# Reading a minibinder's interface with a bacterial cyclase

The target, a bacterial cyclase or one domain of it: MATLIVFHDVEDGEHWAKAWKQGPGSRHELFAQIGVTARTFKNPEHPNSVGLILEVPDMERFQSFMATDEVRQAMVEDRLKVETMRMLGEFTP

The starting design, an 89-residue minibinder: SLMLYLMLDMAMLQGKYKTPGERKRAAKTFSKLQKILAVINKKYAAYFAAFDKYKKDGFLPEEKAKLKAMQEDIDKLDAEADAMAKAVL

Predicted complex (target, then binder):
Amino acid sequence: MATLIVFHDVEDGEHWAKAWKQGPGSRHELFAQIGVTARTFKNPEHPNSVGLILEVPDMERFQSFMATDEVRQAMVEDRLKVETMRMLGEFTP
Amino acid sequence: SLMLYLMLDMAMLQGKYKTPGERKRAAKTFSKLQKILAVINKKYAAYFAAFDKYKKDGFLPEEKAKLKAMQEDIDKLDAEADAMAKAVL
């Protein structure tokens, strides 16, 4: 089990938020296929700056899933600025 | 390529690159990868738009060939990005 922080810009924060609403076809359901749960975050001062805290049971499975056309299509549909994406892992100083 | 790009970001943050020259090279590679990822994402957008259009046509042989060519173009660029990231990781 790993906890990850992922954040990035999007073209339209409201469009992104709609994709993450709980329910069928949501991005929660997309990642639930590999046991990943997510908490969603936004910067209220910069509404196109968004992020996630992910609980990832299996990092190898997550890495493989992130390489699929299904995830890439979701990123295109959600209008992610993929080049702005950053990820942080948990560590003990 | 996205996961390797993110691994490079984390490696730079965690102090893997000890000398100023190493840090500068890693930062340059990261910046190049950002540009390549933006291009890849744009090409995926074009691929999926073409896919949706051709699905309505019933996937004619020339449309299938176009989709294959687009995927091959993406795969080639993705492999180049991966090689670039691995060279500094």

The site combines helices, loop residues and a strand running from target Arg86 to Gly89. Binder helix 1 lies against that strand and the target's Met66, Met75 and Met85. Helix 2 covers target Arg72, Val76, Val82 and Glu83.

Every statement about binding here comes from evaluating predicted structures, so both structures and outcomes are computed rather than measured. Each step edits the best design so far, called the parent.

## Helix 3 and target Asp69

Step 1 tries binder Gln71 to Lys, and predicted binding rises. The glutamine only grazes target Asp69, whereas lysine forms a salt bridge with it. Pairing opposite charges is the likely benefit, and Lys71 is carried forward.

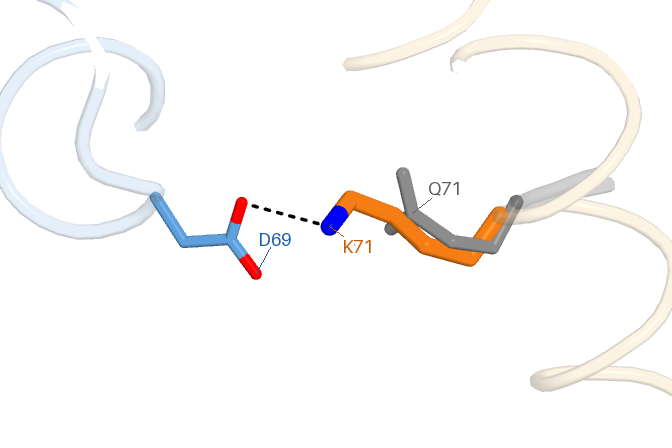
Binder Gln71 to Lys beside target Asp69, with the old side chain gray, the new one orange and target residues blue. Here and below, any dashes link polar atoms that lie close in one sampled model; some don't hold up in repeat predictions, and the text doesn't count them.

## Helix 1 and the target's methionines

Given binder Leu6 to Tyr and Asp9 to Trp in step 2, the model expects greatly diminished binding. In the parent, Leu6 rests against target Met85, Arg86 and Met87, and Asp9 forms a salt bridge with that arginine. The variant cannot be placed reliably. Two bulky rings may crowd the strand, but their effects cannot be separated, and neither is kept.

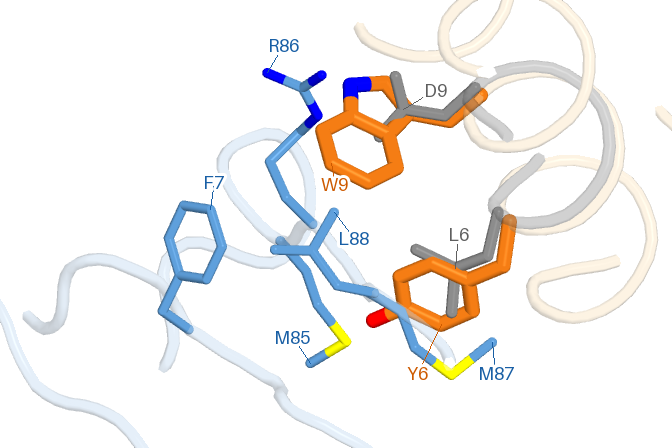
Binder Leu6 to Tyr and Asp9 to Trp, overlaid on the parent's pose near target Met85, Arg86 and Met87.

For step 3, binder Tyr5 to Ile and Asp9 to Gln, the predicted outcome is little change in affinity. Isoleucine gives up tyrosine's hydrogen bonds to the backbone of target Glu83 and Met85. Glutamine loses the salt bridge but stays against target Arg86 and hydrogen bonds to the Met87 backbone, which may compensate. The parent stays.

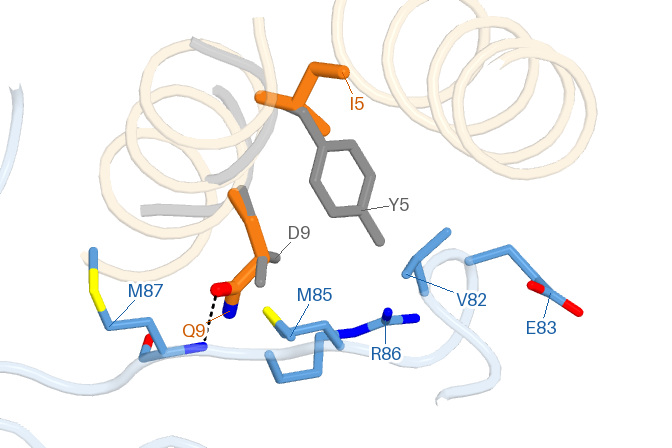
Binder Tyr5 to Ile and Asp9 to Gln, with target Glu83, Met85, Arg86 and Met87.

Modelling places step 4, binder Leu2 to His and Tyr5 to Phe, far below the parent. Leu2 normally nestles against target Met75 and Met85, and the variant has no dependable pose. Since step 3 tolerates losing the tyrosine's hydrogen bonds, suspicion falls on putting polar histidine into a greasy spot. Both edits are dropped.

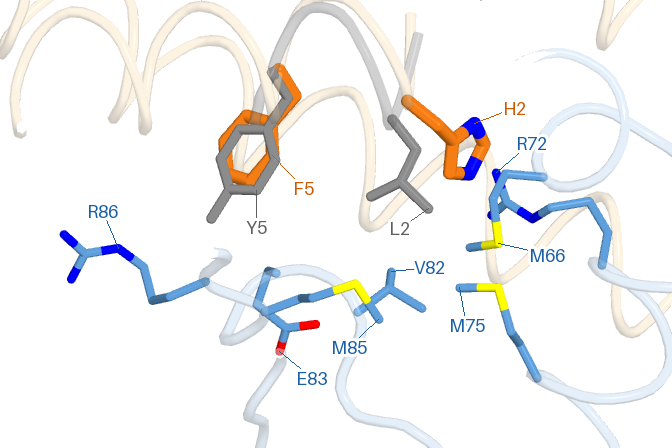
Binder Leu2 to His and Tyr5 to Phe, overlaid on the parent's pose near target Met75, Glu83 and Met85.

The step 5 variant, binder Leu2 to Tyr with Leu37 to Val, is expected to lose much of its affinity. Again the model finds no convincing placement. Leu37 only brushes target Arg72 and Val82, so the likelier problem is a ring too large for Leu2's place against the methionines. The parent is unchanged.

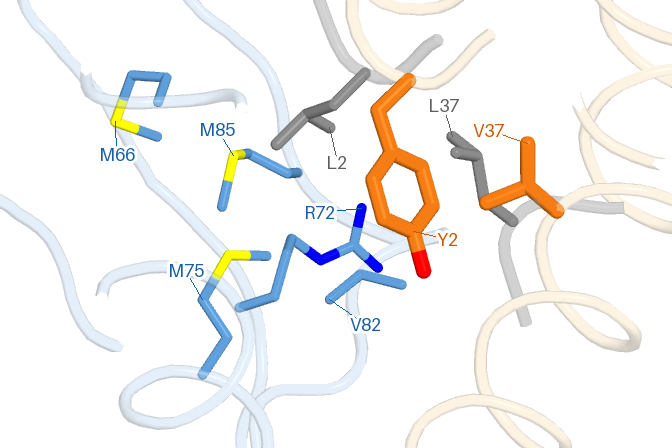
Binder Leu2 to Tyr and Leu37 to Val, overlaid on the parent's pose near target Arg72, Met75, Val82 and Met85.

According to the prediction, step 6, binder Tyr5 to Met and Phe51 to Lys, binds better than the parent. Methionine trades the backbone hydrogen bonds for light contact with target Val82 and Met85, while position 51 makes no lasting target contact before or after. These contacts do not explain the gain. Both edits join the parent.

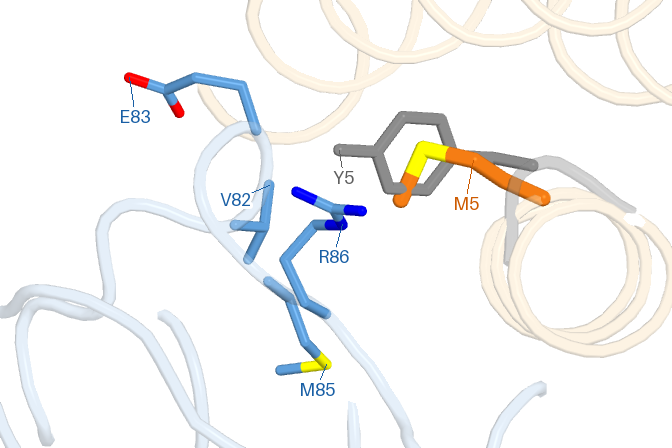
Binder Tyr5 to Met, with target Val82, Glu83, Met85 and Arg86.

## Across the target's strand and helices

Step 7 tries binder Met10 to Arg and Ala45 to Met, and modelled binding drops. Met10 lies against target Met87, but arginine only skims Gly89. Position 45 touches target Val76 either way, and binder Phe48 gains contact there too. The lost hydrophobic packing at position 10 is a plausible cost, and neither edit is kept.

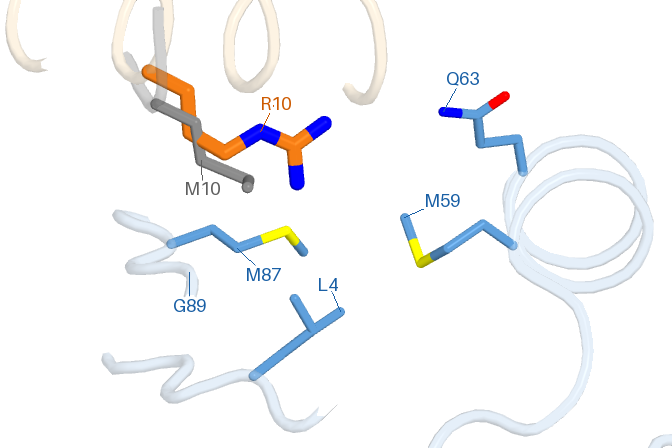
Binder Met10 to Arg, with target Met59, Gln63, Met87 and Gly89.

Given binder Phe48 to Ser in step 8, the model expects weaker binding. The ring spreads across target Asp69, Arg72 and Gln73. Serine hydrogen bonds to Gln73, and binder Asp78 gains a salt bridge with target Arg72, but these polar contacts apparently cannot replace the ring's broad coverage. Phe48 stays.

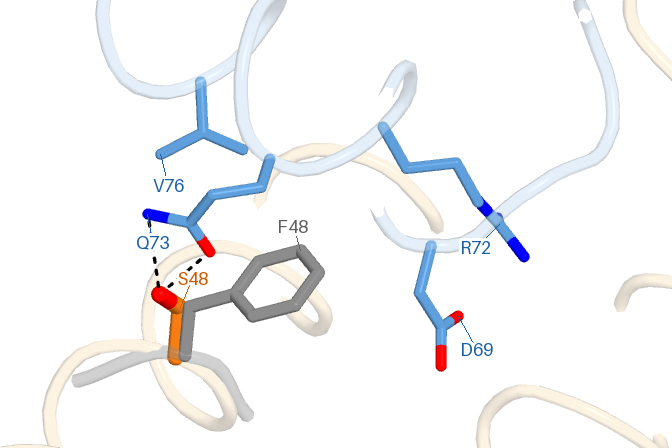
Binder Phe48 to Ser, with target Asp69, Arg72, Gln73 and Val76.

## Along the face of helix 1

For step 9, binder Leu2 to Val and Met3 to Gln, the prediction is a large loss of affinity. The shorter valine no longer reaches target Met75 and only grazes Arg72 and Met85. Met3 sits against target Phe62, Gln63 and Met66, while glutamine keeps just a trace of contact with Gln63.

Elsewhere, binder Asn41 gains a hydrogen bond to the target's Leu80 backbone, and binder Ala45 loses target Val76. Weakening neighbouring hydrophobic anchors probably drives the loss, and the parent stands.

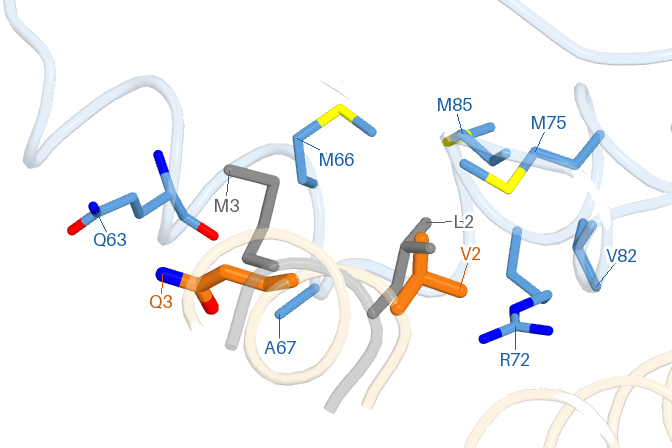
Binder Leu2 to Val and Met3 to Gln, with target Gln63, Met66, Met75 and Met85.

Modelling puts step 10, binder Leu2 to Glu and Leu6 to Lys, far below the parent. Together the leucines cover target Met75, Met85 and Met87, and no trustworthy pose emerges without them. Burying charges against these nonpolar side chains would likely be costly. Both leucines stay.

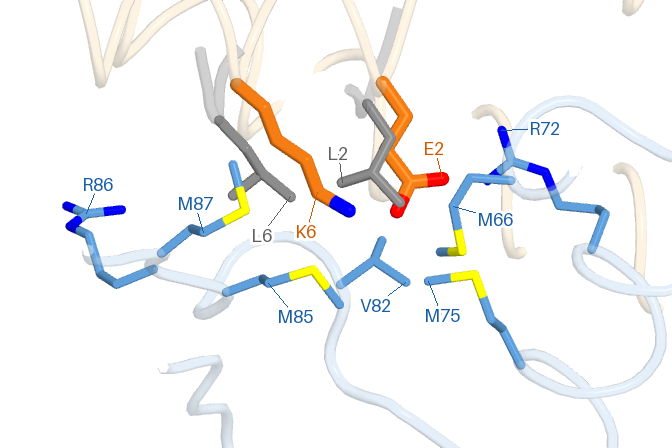
Binder Leu2 to Glu and Leu6 to Lys, overlaid on the parent's pose near target Met75, Met85, Arg86 and Met87.

The step 11 variant, binder Leu13 to Phe, is predicted to keep about the parent's affinity. Either side chain only brushes target Leu88, so the extra bulk seems to find nothing more to cover. The edit is not kept.

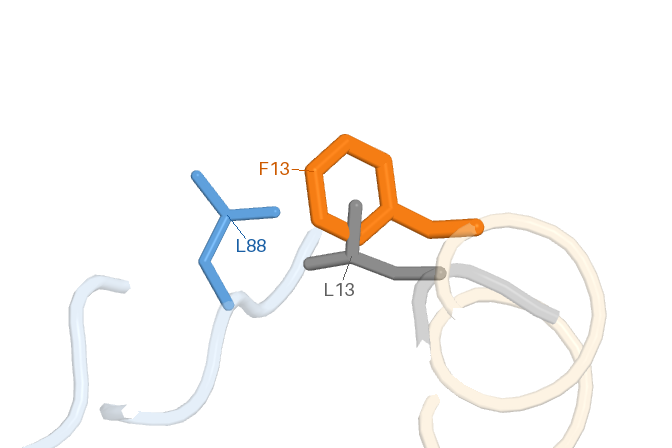
Binder Leu13 to Phe beside target Leu88.

According to the prediction, step 12, binder Leu2 to Val and Met7 to Ser, binds worse than the parent. Valine again falls short of target Met75, serine loses a faint contact with target Gln63, and binder Met10 comes off target Met87. Smaller side chains appear to loosen this face, and both are discarded. The milder loss than in step 9 hints that binder Met3 matters too.

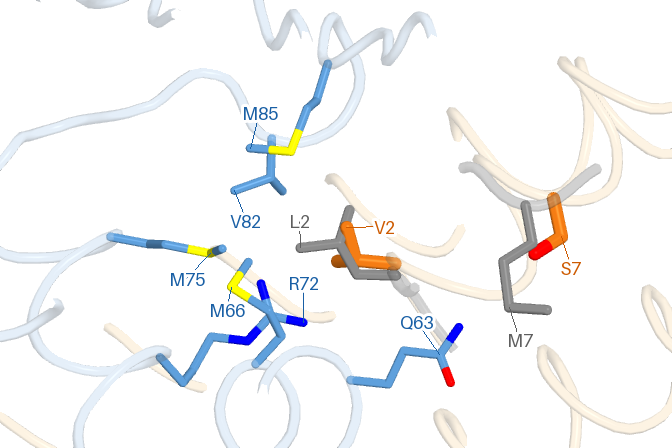
Binder Leu2 to Val and Met7 to Ser, with target Gln63, Arg72, Met75 and Met85.

## Helix 2 and the target's arginines

Step 13 tries binder Leu37 to Glu, and computed binding rises. Leucine makes only glancing contact with target Val82, while glutamate forms a salt bridge with target Arg72. Binder Asn41 also gains a hydrogen bond to that arginine, and binder Phe48 settles against target Val76. As in step 1, a marginal contact becomes a charge pair, which probably explains the gain. Glu37 is carried forward.

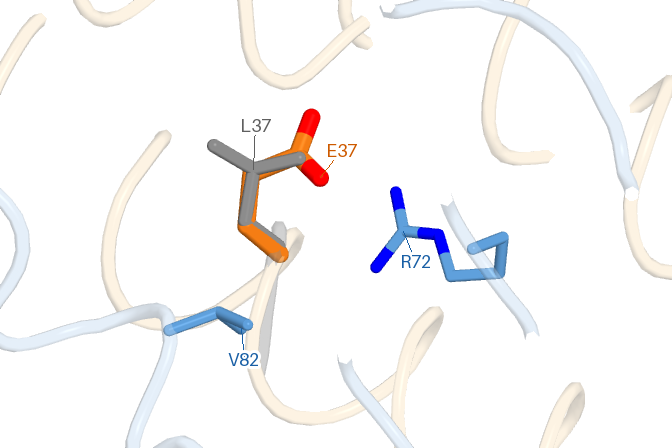
Binder Leu37 to Glu, with target Arg72 and Val82.

Given binder Phe30 to Leu in step 14, the model expects essentially unaltered binding. The ring's contact with target Arg86 disappears, as does the hydrogen bond from binder Gln34 to the target's Glu83 backbone. Both seem dispensable here, but the parent keeps Phe30.

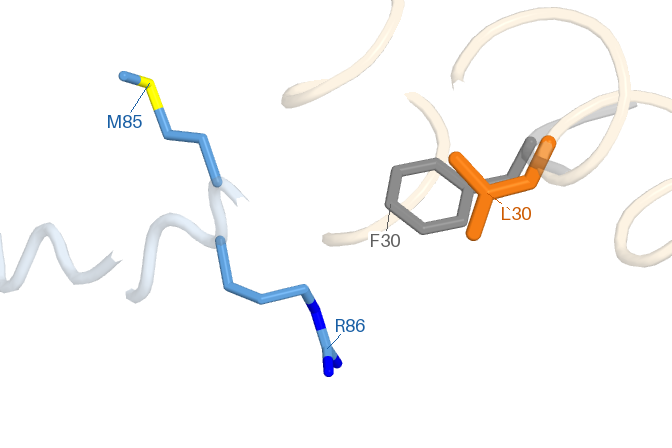
Binder Phe30 to Leu, with target Met85 and Arg86.

For step 15, binder Met5 to Gln and Phe30 to Tyr, the predicted outcome is a steep loss of affinity. Glutamine loses the light contact with target Val82 and Met85. Tyrosine stays against target Arg86, and both it and binder Gln34 gain hydrogen bonds to the target's Met85 backbone.

However, binder Met3 loses target Phe62, and binder Leu6 and Asp9 no longer press against target Arg86. Helix 1 may be sitting less snugly, through either edit or both. Neither is kept.

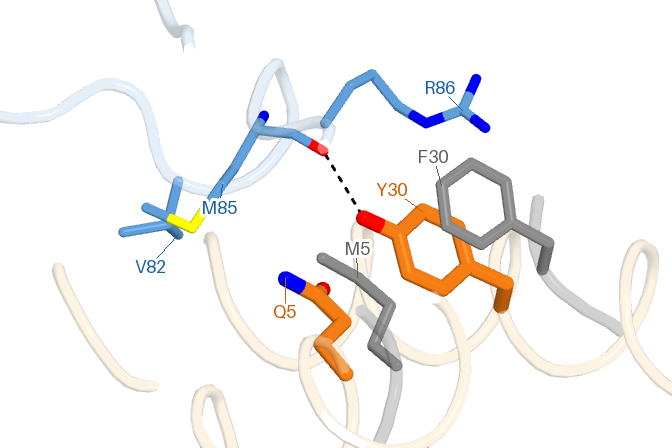
Binder Met5 to Gln and Phe30 to Tyr, with target Val82, Met85 and Arg86.

## Around target Leu80 and Met87

Modelling places step 16, binder Met10 to Leu and Asn41 to Tyr, about level with the parent. Leucine keeps target Met87 and adds Leu88 and Gly89. Tyrosine gives up the hydrogen bond to target Arg72, bonds to the Met75 and Leu80 backbone, and extends its packing from Val82 to Met75, Val76 and Leu80.

Binder Asp9 gains a hydrogen bond to the target's Met87 backbone, while binder Phe48 loses target Val76. The gains and losses may cancel, and the parent stays.

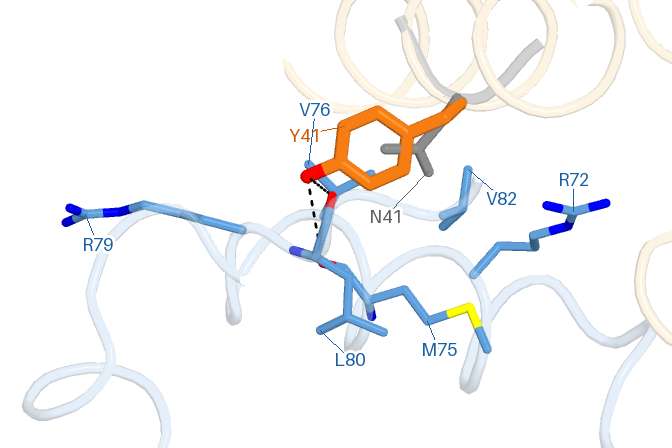
Binder Asn41 to Tyr, with target Arg72, Met75, Val76, Leu80 and Val82.

The step 17 variant, binder Met7 to Phe with Leu13 to Asn, is predicted to gain affinity. Where methionine only skims target Gln63, the ring lies against Met59, Gln63 and Met87. Asparagine keeps a light touch on target Leu88 and also brushes Arg86 and Met87. Binder Asp9 gains a hydrogen bond to the target's Met87 backbone, and binder Met10 reaches target Leu88. The ring's added coverage is a plausible cause, though neither edit is tested alone. Both are kept.

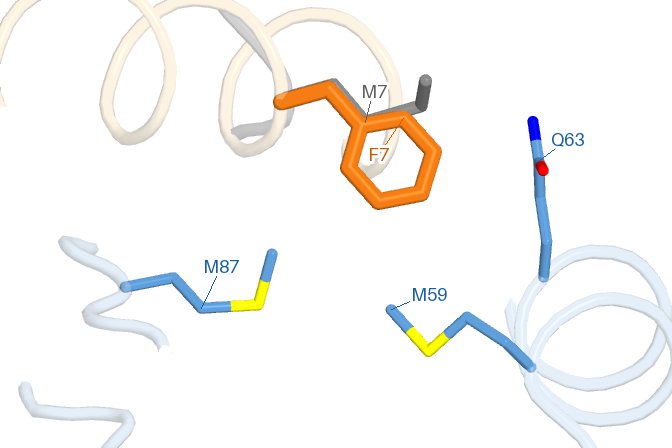
Binder Met7 to Phe, with target Met59, Gln63 and Met87.

## The whole interface

The best design in the series carries Tyr5 to Met, Met7 to Phe, Leu13 to Asn, Leu37 to Glu, Phe51 to Lys and Gln71 to Lys. It is predicted to bind far better than the start, with a confidently modelled interface.

Its sequence: SLMLMLFLDMAMNQGKYKTPGERKRAAKTFSKLQKIEAVINKKYAAYFAAKDKYKKDGFLPEEKAKLKAMKEDIDKLDAEADAMAKAVL

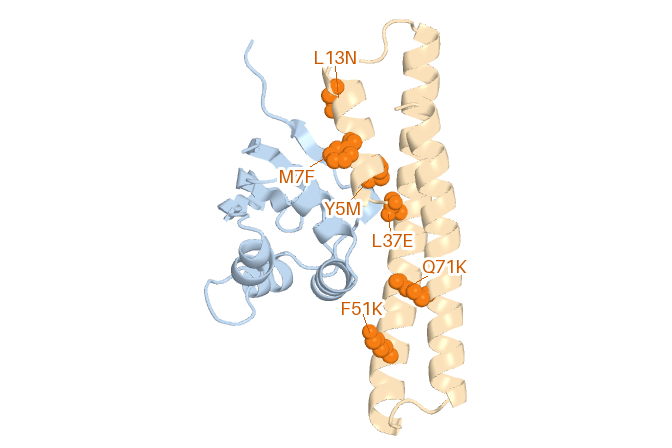
The final complex, with the target pale blue, the binder pale orange and side chains that differ from the start as orange spheres.

The predictions favor a hydrophobic face on binder helix 1, fitted to the target's methionines: leucine at positions 2 and 6, methionine at 3, phenylalanine at 7, and methionine or perhaps leucine at 10. Beside it, they favor the broad ring of binder Phe48 and complementary charges, with binder Glu37 facing target Arg72 and binder Lys71 facing target Asp69. Binder Asp9 pairs with target Arg86, though positions 9, 13, 30 and 41 each tolerate some change.

The things to avoid are shrinking binder Phe48 to a small polar residue and disturbing the helix 1 core with charged, polar or poorly sized side chains. Much of the core evidence comes from paired edits, but every variant that replaces binder Leu2 or Leu6 is predicted to bind worse. Extra hydrogen bonds do not reliably make up for lost packing.